# Reading a Minibinder Interface One Substitution at a Time: A PqqD Family Protein from Plebeiobacterium

The target is a PqqD family protein from Plebeiobacterium.

Target sequence: MKVSNNISISKSGFVFDSKTGESYSLNGIAKEIMELLVEGRSEEEIIEYITTKYDVSPELFARHLDDYIQMLSHFNLTENE

Starting binder sequence: GKKPKLTFTPEDDDEDYEYFGDEILIRSFKFDVKNATKESAEKELKKVEKKIKNAKKKGDPAEEDDLIFYYKIIQKILKKLNQ

Predicted starting complex, target first:
């Protein structure tokens, strides 16, 4: 999975999709995860990064990360593996 | 060290939490890039200019920065249409 080439992302988490013309806002944690995805980090790497920075169960975060990635796919912000 | 906690439900009286739950991706604008014309791009720029002025009045620098970023995208589209 990787972020679509059509996506422009600001430092504050504003996202524009040049293919659809849709714009979205991401909050701080969602923005951090998106930046890691754009860098090509795996889900496992993202889980380690977030659980090192924040006090959260890795298992619980992994479930929410899966939901977030499914949401990005639903909005066509990601490409297939 | 002291790590901020990550929560998946809103908690209105706890400033030590960072939130990662529902409502983390909110749809903002839609501009028809495929069928864009000089007129539609210019109209969108004027609309965004008004929103930028309002964001400055409210003292909302995050909204202002997002709108400026979007404005620059529409400017690039307009420049390409004028070529």
């Amino acid at each position: 999975m990787k972020v679509s080439n059509n996506i422009s992302i600001s430092k504050s988490g504003f996202v524009f999709d040049s293919k659809t013309g849709e714009s979205y806002s991401l909050n701080g944690i969602a923005k951090e995860i998106m930046e890691l995805l754009v860098e090509g980090r795996s889900e496992e790497e993202i889980i380690e990064y977030i659980t090192t920075k924040y006090d959260v169960s890795p298992e619980l975060f992994a479930r929410h990360l899966d939901d977030y990635i499914q949401m990005l796919s639903h909005f066509n912000l990601t490409e297939n593996e | 060290g002291k790590k901020p906690k990550l929560t998946f439900t809103p908690e209105d009286d706890d400033e030590d939490y960072e939130y990662f739950g529902d409502e983390i991706l909110i749809r903002s604008f839609k501009f028809d890039v495929k069928n864009a014309t000089k007129e539609s791009a210019e109209k969108e720029l004027k609309k965004v200019e008004k929103k930028i002025k309002n964001a400055k009045k409210k003292g909302d620098p995050a909204e202002e920065d997002d709108l400026i970023f979007y404005y620059k995208i529409i400017q690039k589209i307009l420049k390409k249409l004028n070529q």

Every structure and every effect on binding described here is a structural model's prediction: likely, perhaps, but not verified by experiment.

## 1. Lys30Ser

Binding of the binder after Lys30Ser was predicted to be on par with that of the starting design, which therefore remained the working design. Binder residue 30 sits in a loop beside the target's Glu22. Lys30 lay against that glutamate and formed a salt bridge with it. In the variant, Ser30 made a hydrogen bond to Glu22 instead. A likely reason for the small effect is that a short polar side chain can still satisfy the glutamate, even without a positive charge.

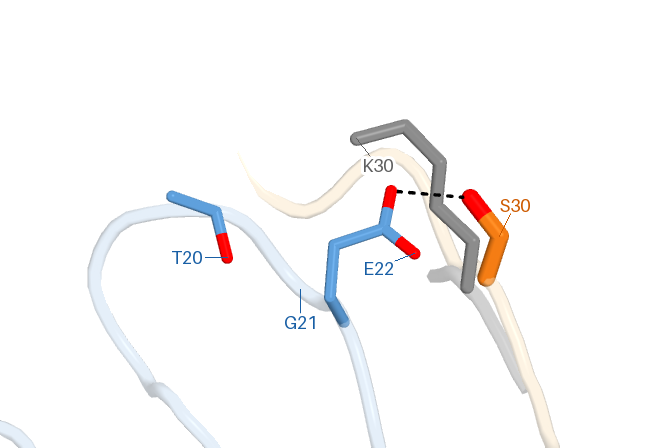
Close-up of Lys30Ser, with the old side chain in gray, the new one in orange and target residues Thr20, Gly21 and Glu22 in blue. Only one of the repeated predictions is pictured each time, with dashes for its possible hydrogen bonds; the description keeps to bonds found in a majority of the models.

## 2. Lys3Glu with Leu25Phe

For the variant carrying both Lys3Glu and Leu25Phe, predicted affinity for the target was lower than that of the working design, so neither substitution was kept. Lys3, in a loop near the binder's N-terminus, had made a side-chain hydrogen bond to the backbone of the target's Thr51 and had touched Lys53, Tyr54 and Asp55. Leu25, on the third strand, had rested against Tyr24, Leu26, Met71, Phe75 and Leu77. The variant could not be placed reliably, so its new contacts are unknown. One plausible contribution is repulsion between Glu3 and the target's Asp55, both negatively charged, but the two changes were made together and their effects cannot be separated.

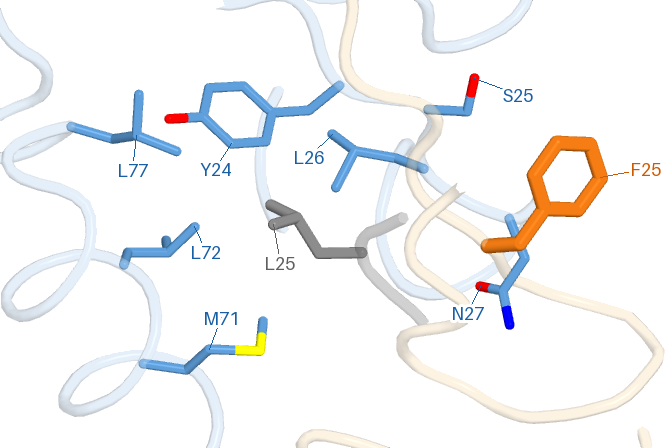
Close-up of Leu25Phe, with the variant laid onto the earlier design's pose, near target residues Tyr24, Leu26, Met71 and Leu77.

## 3. Phe20Leu

In the modelling, Phe20Leu appeared to be neutral for predicted binding, and the working design stayed as it was. Phe20 is a loop residue that reached a largely nonpolar group on the target: Ile29, Ala30, Ile33, Phe61, His64 and Tyr68. Leu20 kept only Ile29 and Ala30. Elsewhere, the binder's Leu6 gained a contact with Tyr54, while its Ser28 lost a hydrogen bond to Ser25. So many lost contacts might suggest a penalty, and the contact list does not explain why none was predicted. Leucine is at least still hydrophobic, which may have helped.

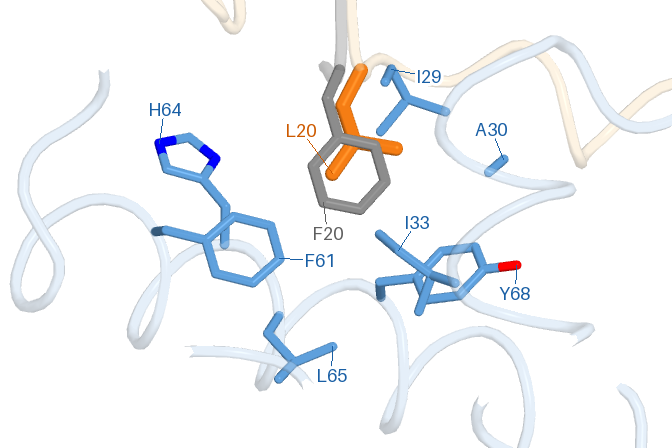
Close-up of Phe20Leu, with target residues Ile29, Ala30, Ile33, Phe61, His64 and Tyr68.

## 4. Val33Asp

Binding of the binder after Val33Asp was predicted to be worse than that of the working design, and the substitution was dropped. Val33 sits in a loop, where its small nonpolar side chain rested against the target's Phe16. The model gave no dependable placement for the aspartate variant, so no replacement contacts can be described. The probable problem is polarity: a negatively charged side chain is a poor substitute for a hydrophobic one beside an aromatic ring.

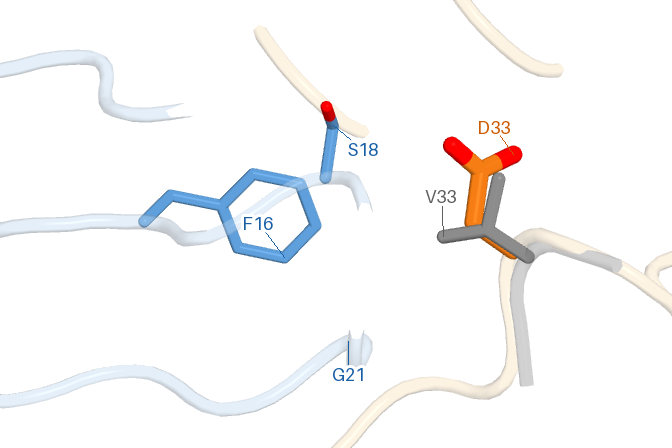
Close-up of Val33Asp, with target residues Phe16, Ser18 and Gly21.

## 5. Phe69Leu

The Phe69Leu variant had a lower predicted affinity for the target than the working design, which again went forward unchanged. Phe69 lies on the binder's second helix and touched Ser8, Ile9, Ser10 and Phe14 of the target. The variant's pose was too uncertain to show what Leu69 would touch. Leucine is also hydrophobic, but it is smaller and has no aromatic ring, so it may have filled this site less completely.

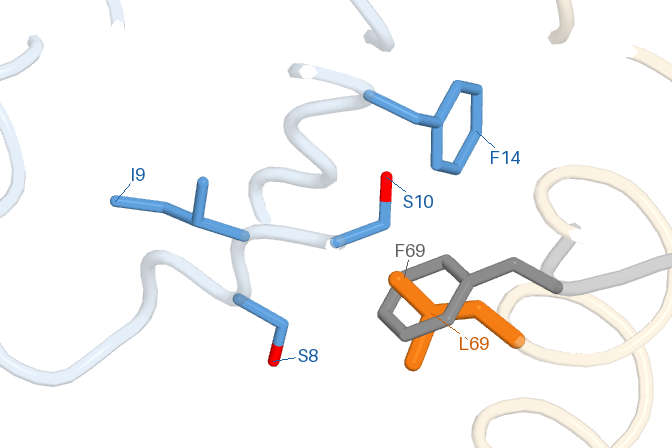
Close-up of Phe69Leu, with target residues Ser8, Ile9, Ser10 and Phe14.

## 6. Leu25Arg

In the modelling, Leu25Arg appeared to boost predicted binding by a large margin, and it was carried into the working design. Leu25, on the third strand, had touched Tyr24, Leu26, Met71, Phe75 and Leu77. Arg25 was left with a single listed interaction, a backbone-to-backbone hydrogen bond with the target's Ser25.

Around it, Leu6 gained a contact with Tyr54, and the backbones of the binder's Gly21 and Glu23 formed hydrogen bonds with Asn27. Glu18 lost Ile29, and Ile24 lost Asn27 and Ala30. These mixed changes do not account for so large a gain. One tentative reading is that residue 25 is partly exposed to water, where a charged side chain would be more comfortable than a greasy one.

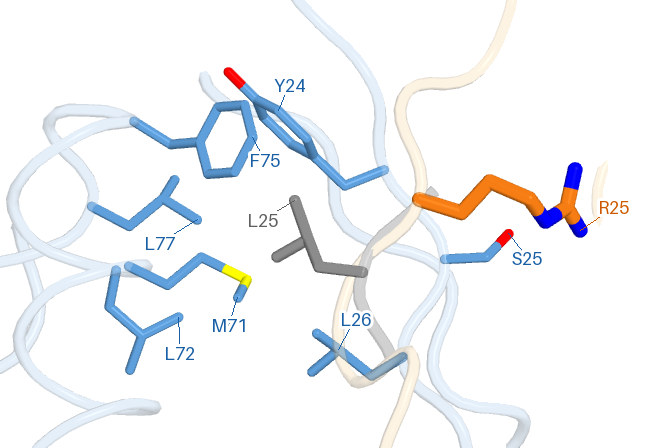
Close-up of Leu25Arg, with target residues Tyr24, Ser25, Leu26, Met71, Phe75 and Leu77.

## 7. Arg27Gly

Binding of the binder after Arg27Gly was predicted to be far worse than that of the working design, so Arg27 was retained. In the working design, this loop residue touched Phe14, Ser23, Tyr24 and Ser25, hydrogen-bonded to Ser25, and paired with Ser23 through its backbone. Gly27 kept only the backbone pairing. Glycine has no side chain to replace the others, which is the simplest explanation for the loss. Some neighboring contacts disappeared too: Phe20 with Ala30, Glu23 with Tyr68, and the hydrogen bond from Gly21's backbone to Asn27.

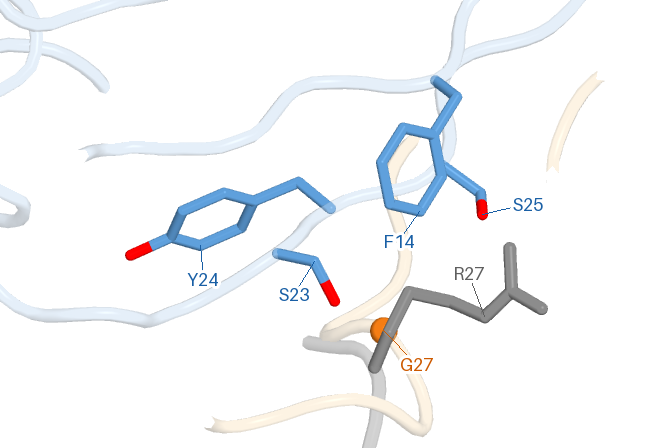
Close-up of Arg27Gly, with target residues Phe14, Ser23, Tyr24 and Ser25.

## 8. Glu23Gly

For the Glu23Gly variant, predicted affinity for the target was higher than that of the working design, and the substitution was adopted alongside Leu25Arg. Glu23, in a loop, had touched the target's Ala30 and Tyr68 while its backbone paired with that of Asn27. Gly23 preserved the backbone pairing and gave up the other two contacts. The improvement may reflect the removal of a negative charge from beside largely nonpolar neighbors. Nearby, Glu18 regained Ile29, and a backbone hydrogen bond to Asn27 now came from Phe20 rather than Gly21.

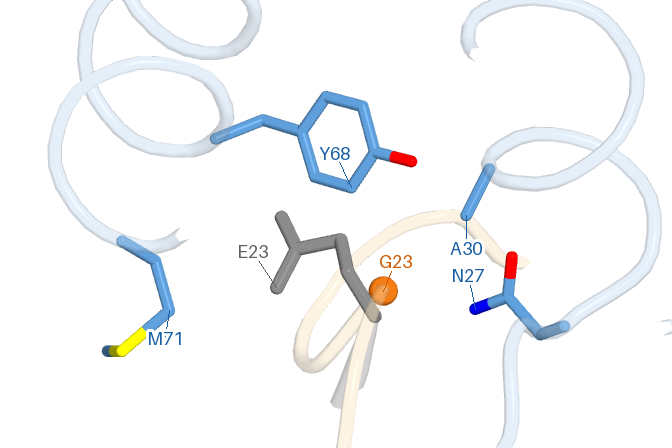
Close-up of Glu23Gly, with target residues Asn27, Ala30, Tyr68 and Met71.

## 9. Leu6Ala

In the modelling, Leu6Ala appeared to compromise predicted binding, and Leu6 stayed in the working design. Leu6 is on the binder's first strand, where its side chain met Ile29, Tyr54, Val56 and Phe61 of the target. Ala6 still reached Tyr54 and Val56 but lost Ile29 and Phe61. Alanine is nonpolar too, so the likely shortfall is size: too little side chain to cover the same hydrophobic surface.

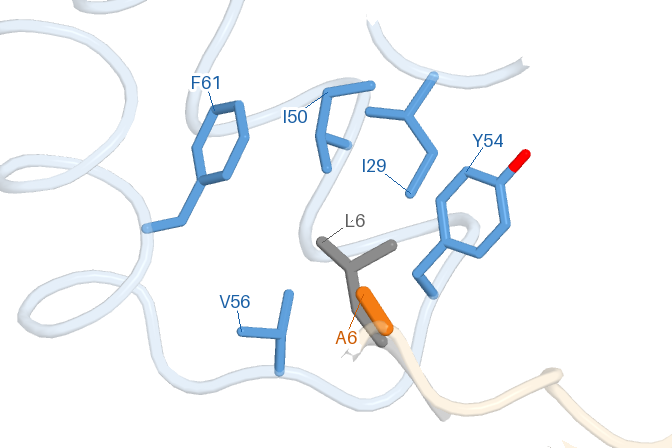
Close-up of Leu6Ala, with target residues Ile29, Tyr54, Val56 and Phe61.

## 10. Lys3Thr with Lys5Gln

Binding of the binder after Lys3Thr and Lys5Gln together was predicted to be far worse than that of the working design, and both lysines were kept. Lys3 had hydrogen-bonded to the backbone of Thr51 and touched Thr52, Lys53, Tyr54 and Asp55. Lys5, on the first strand, had also rested against Asp55. Thr3 held no lasting contact with the target, and Gln5 had only a marginal one with Asp55.

Nearby, Pro4 lost its backbone pairing with Asp55, Leu6 lost Val56, and Glu18 lost Ile29. Removing two positive charges near an aspartate probably contributed, though the share belonging to each substitution is unknown.

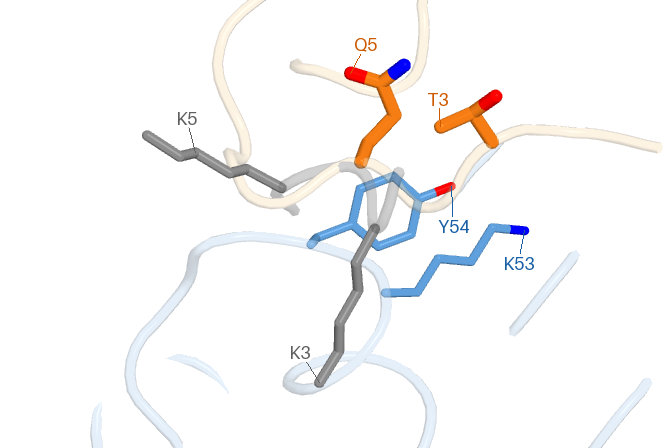
Close-up of Lys3Thr and Lys5Gln, with the old binder laid onto the new pose, near target residues Lys53 and Tyr54.

## 11. Lys30Ser, on the updated design

The variant with Lys30Ser, now alongside Leu25Arg and Glu23Gly, had a predicted target affinity similar to that of the working design, which was left unchanged. Lys30 again touched Glu22 and formed a salt bridge with it. Ser30 kept the contact but not the salt bridge, and this time no hydrogen bond was listed. The inference is that this salt bridge adds little to predicted binding, perhaps because it lies where water can compete for the charges.

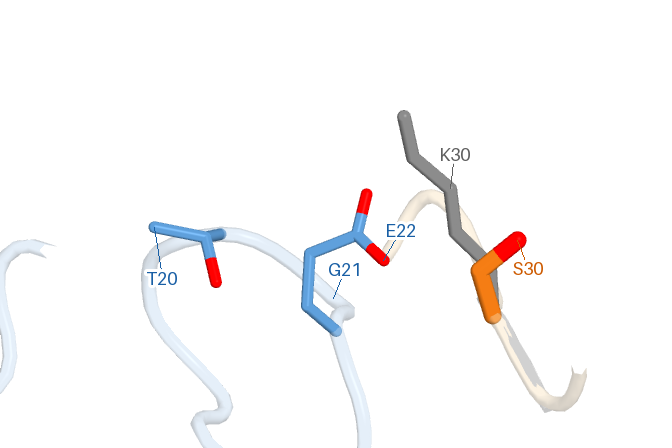
Close-up of Lys30Ser in the updated design, with target residues Thr20, Gly21 and Glu22.

## 12. Ile68Lys

In the modelling, Ile68Lys appeared to be neutral for predicted binding, and Ile68 remained. This residue is on the second helix, but neither the isoleucine nor the lysine held a steady contact with the target. With no direct role at the interface before or after, even a change from nonpolar to positively charged would be expected to matter little.

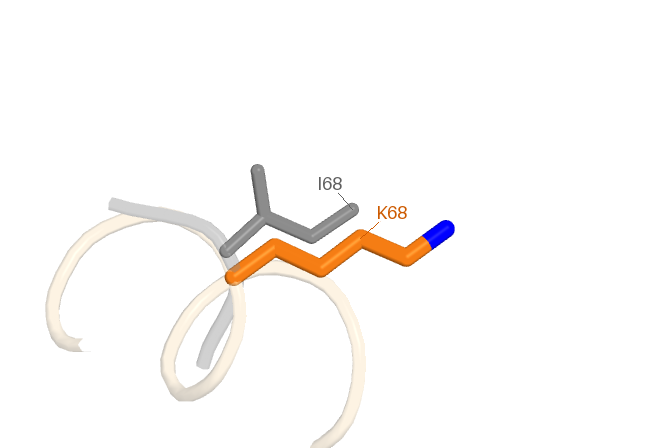
Close-up of Ile68Lys, where no target residue is close enough to be drawn.

## 13. Ile26Lys with Phe29Tyr

Binding of the binder after Ile26Lys and Phe29Tyr together was predicted to be better than that of the working design, and both substitutions were carried forward. Ile26, on the third strand, had touched Tyr24; Lys26 kept that contact and added Phe75. Phe29, in the following loop, had touched Phe14 and formed backbone hydrogen bonds with Ser23, and Tyr29 retained all of these.

The only loss listed elsewhere was Phe20's backbone hydrogen bond to Asn27. Lysine's longer side chain may explain the added contact, but the pair was never split, so the gain cannot be assigned to either residue.

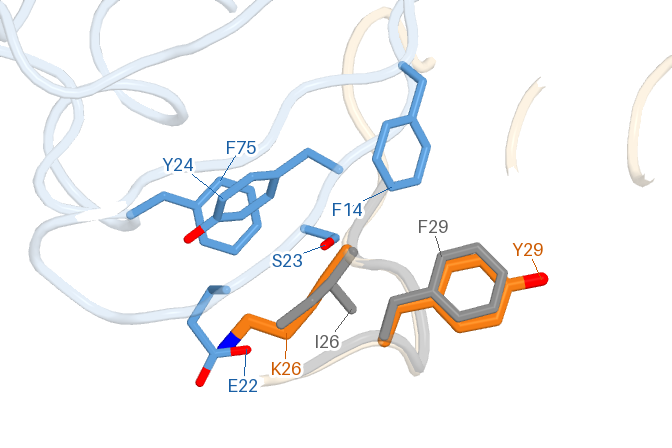
Close-up of Ile26Lys and Phe29Tyr, with target residues Phe14, Glu22, Ser23, Tyr24 and Phe75.

## 14. Arg25Ile

For the Arg25Ile variant, predicted affinity for the target was lower than that of the working design, and Arg25 was kept. Ile25 preserved the backbone pairing with Ser25 and even touched that residue. Phe20 regained its backbone hydrogen bond to Asn27 and Lys26 met Glu22, while Arg27 lost Phe14. The contacts alone do not explain the decline. It does fit the earlier inference that a charged side chain suits this position better than a hydrophobic one.

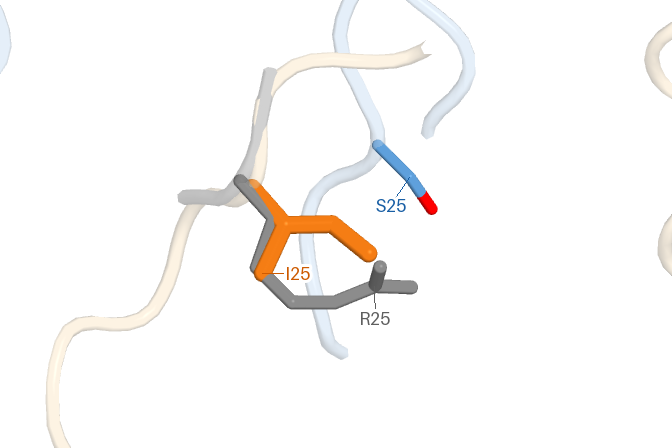
Close-up of Arg25Ile, with target residue Ser25.

## 15. Phe31Pro

In the modelling, Phe31Pro appeared to compromise predicted binding severely, and Phe31 was retained. The listed role of this loop residue was a backbone-to-backbone hydrogen bond with the target's Gly21, not a side-chain contact. The proline variant had no trustworthy pose. Proline's ring restricts the backbone and leaves it without the usual N–H, so this backbone pairing was probably disturbed.

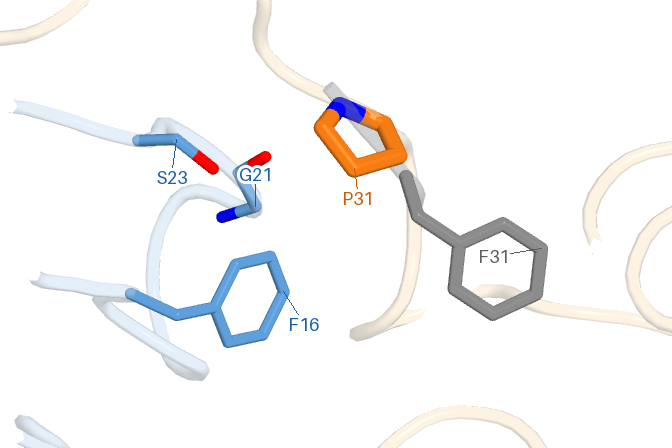
Close-up of Phe31Pro, with the variant laid onto the earlier design's pose, near target residues Phe16, Gly21 and Ser23.

## 16. Asp22Thr

Binding of the binder after Asp22Thr was predicted to be on par with that of the working design, so Asp22 stayed. This loop residue had only a marginal contact with Asn27, and Thr22 had an equally slight one with Tyr68. Phe20 regained its backbone hydrogen bond to Asn27, Arg25 touched Ser25, and Lys26 touched Glu22, yet these additions brought no predicted gain. A residue so lightly engaged probably has little influence on binding.

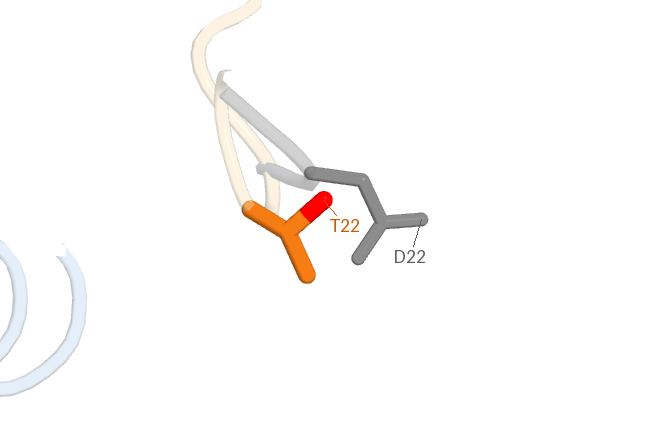
Close-up of Asp22Thr, where no target residue is close enough to be drawn.

## The final design

The best design overall was the one that adopted Leu25Arg, Glu23Gly, Ile26Lys and Phe29Tyr. Its predicted binding was far better than that of the starting design, and its modelled interface was confident.

Final binder sequence: GKKPKLTFTPEDDDEDYEYFGDGIRKRSYKFDVKNATKESAEKELKKVEKKIKNAKKKGDPAEEDDLIFYYKIIQKILKKLNQ

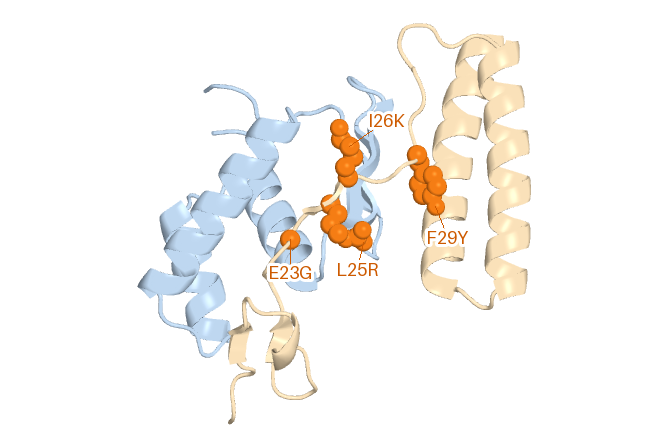
The whole final complex, with the target in pale blue, the binder in pale orange and the side chains that differ from the start as orange spheres.

## What this target wants from a binder

The predictions favor hydrophobic side chains of sufficient size where the target is nonpolar. Binder residue 6 should be leucine rather than alanine, facing Ile29, Val56 and Phe61. Residue 69 should be phenylalanine rather than leucine, against Ile9 and Phe14. Residue 33 should avoid aspartate beside Phe16. Residue 20 is more forgiving, since leucine did as well as phenylalanine.

Near Asp55, lysines at positions 3 and 5 are the safer choice, although the evidence comes only from paired substitutions. Arg27 deserves protection for its side-chain contacts with Phe14, Tyr24 and Ser25. At position 25, arginine was favored over both leucine and isoleucine, while phenylalanine was tried only as part of a pair. Glycine was favored over glutamate at position 23. Lys26 and Tyr29 are supported together, not individually.

Backbone pairing matters as well, and proline at position 31 is best avoided. Positions 22, 30 and 68 tolerated the changes tried, which leaves them open to adjustment for other reasons.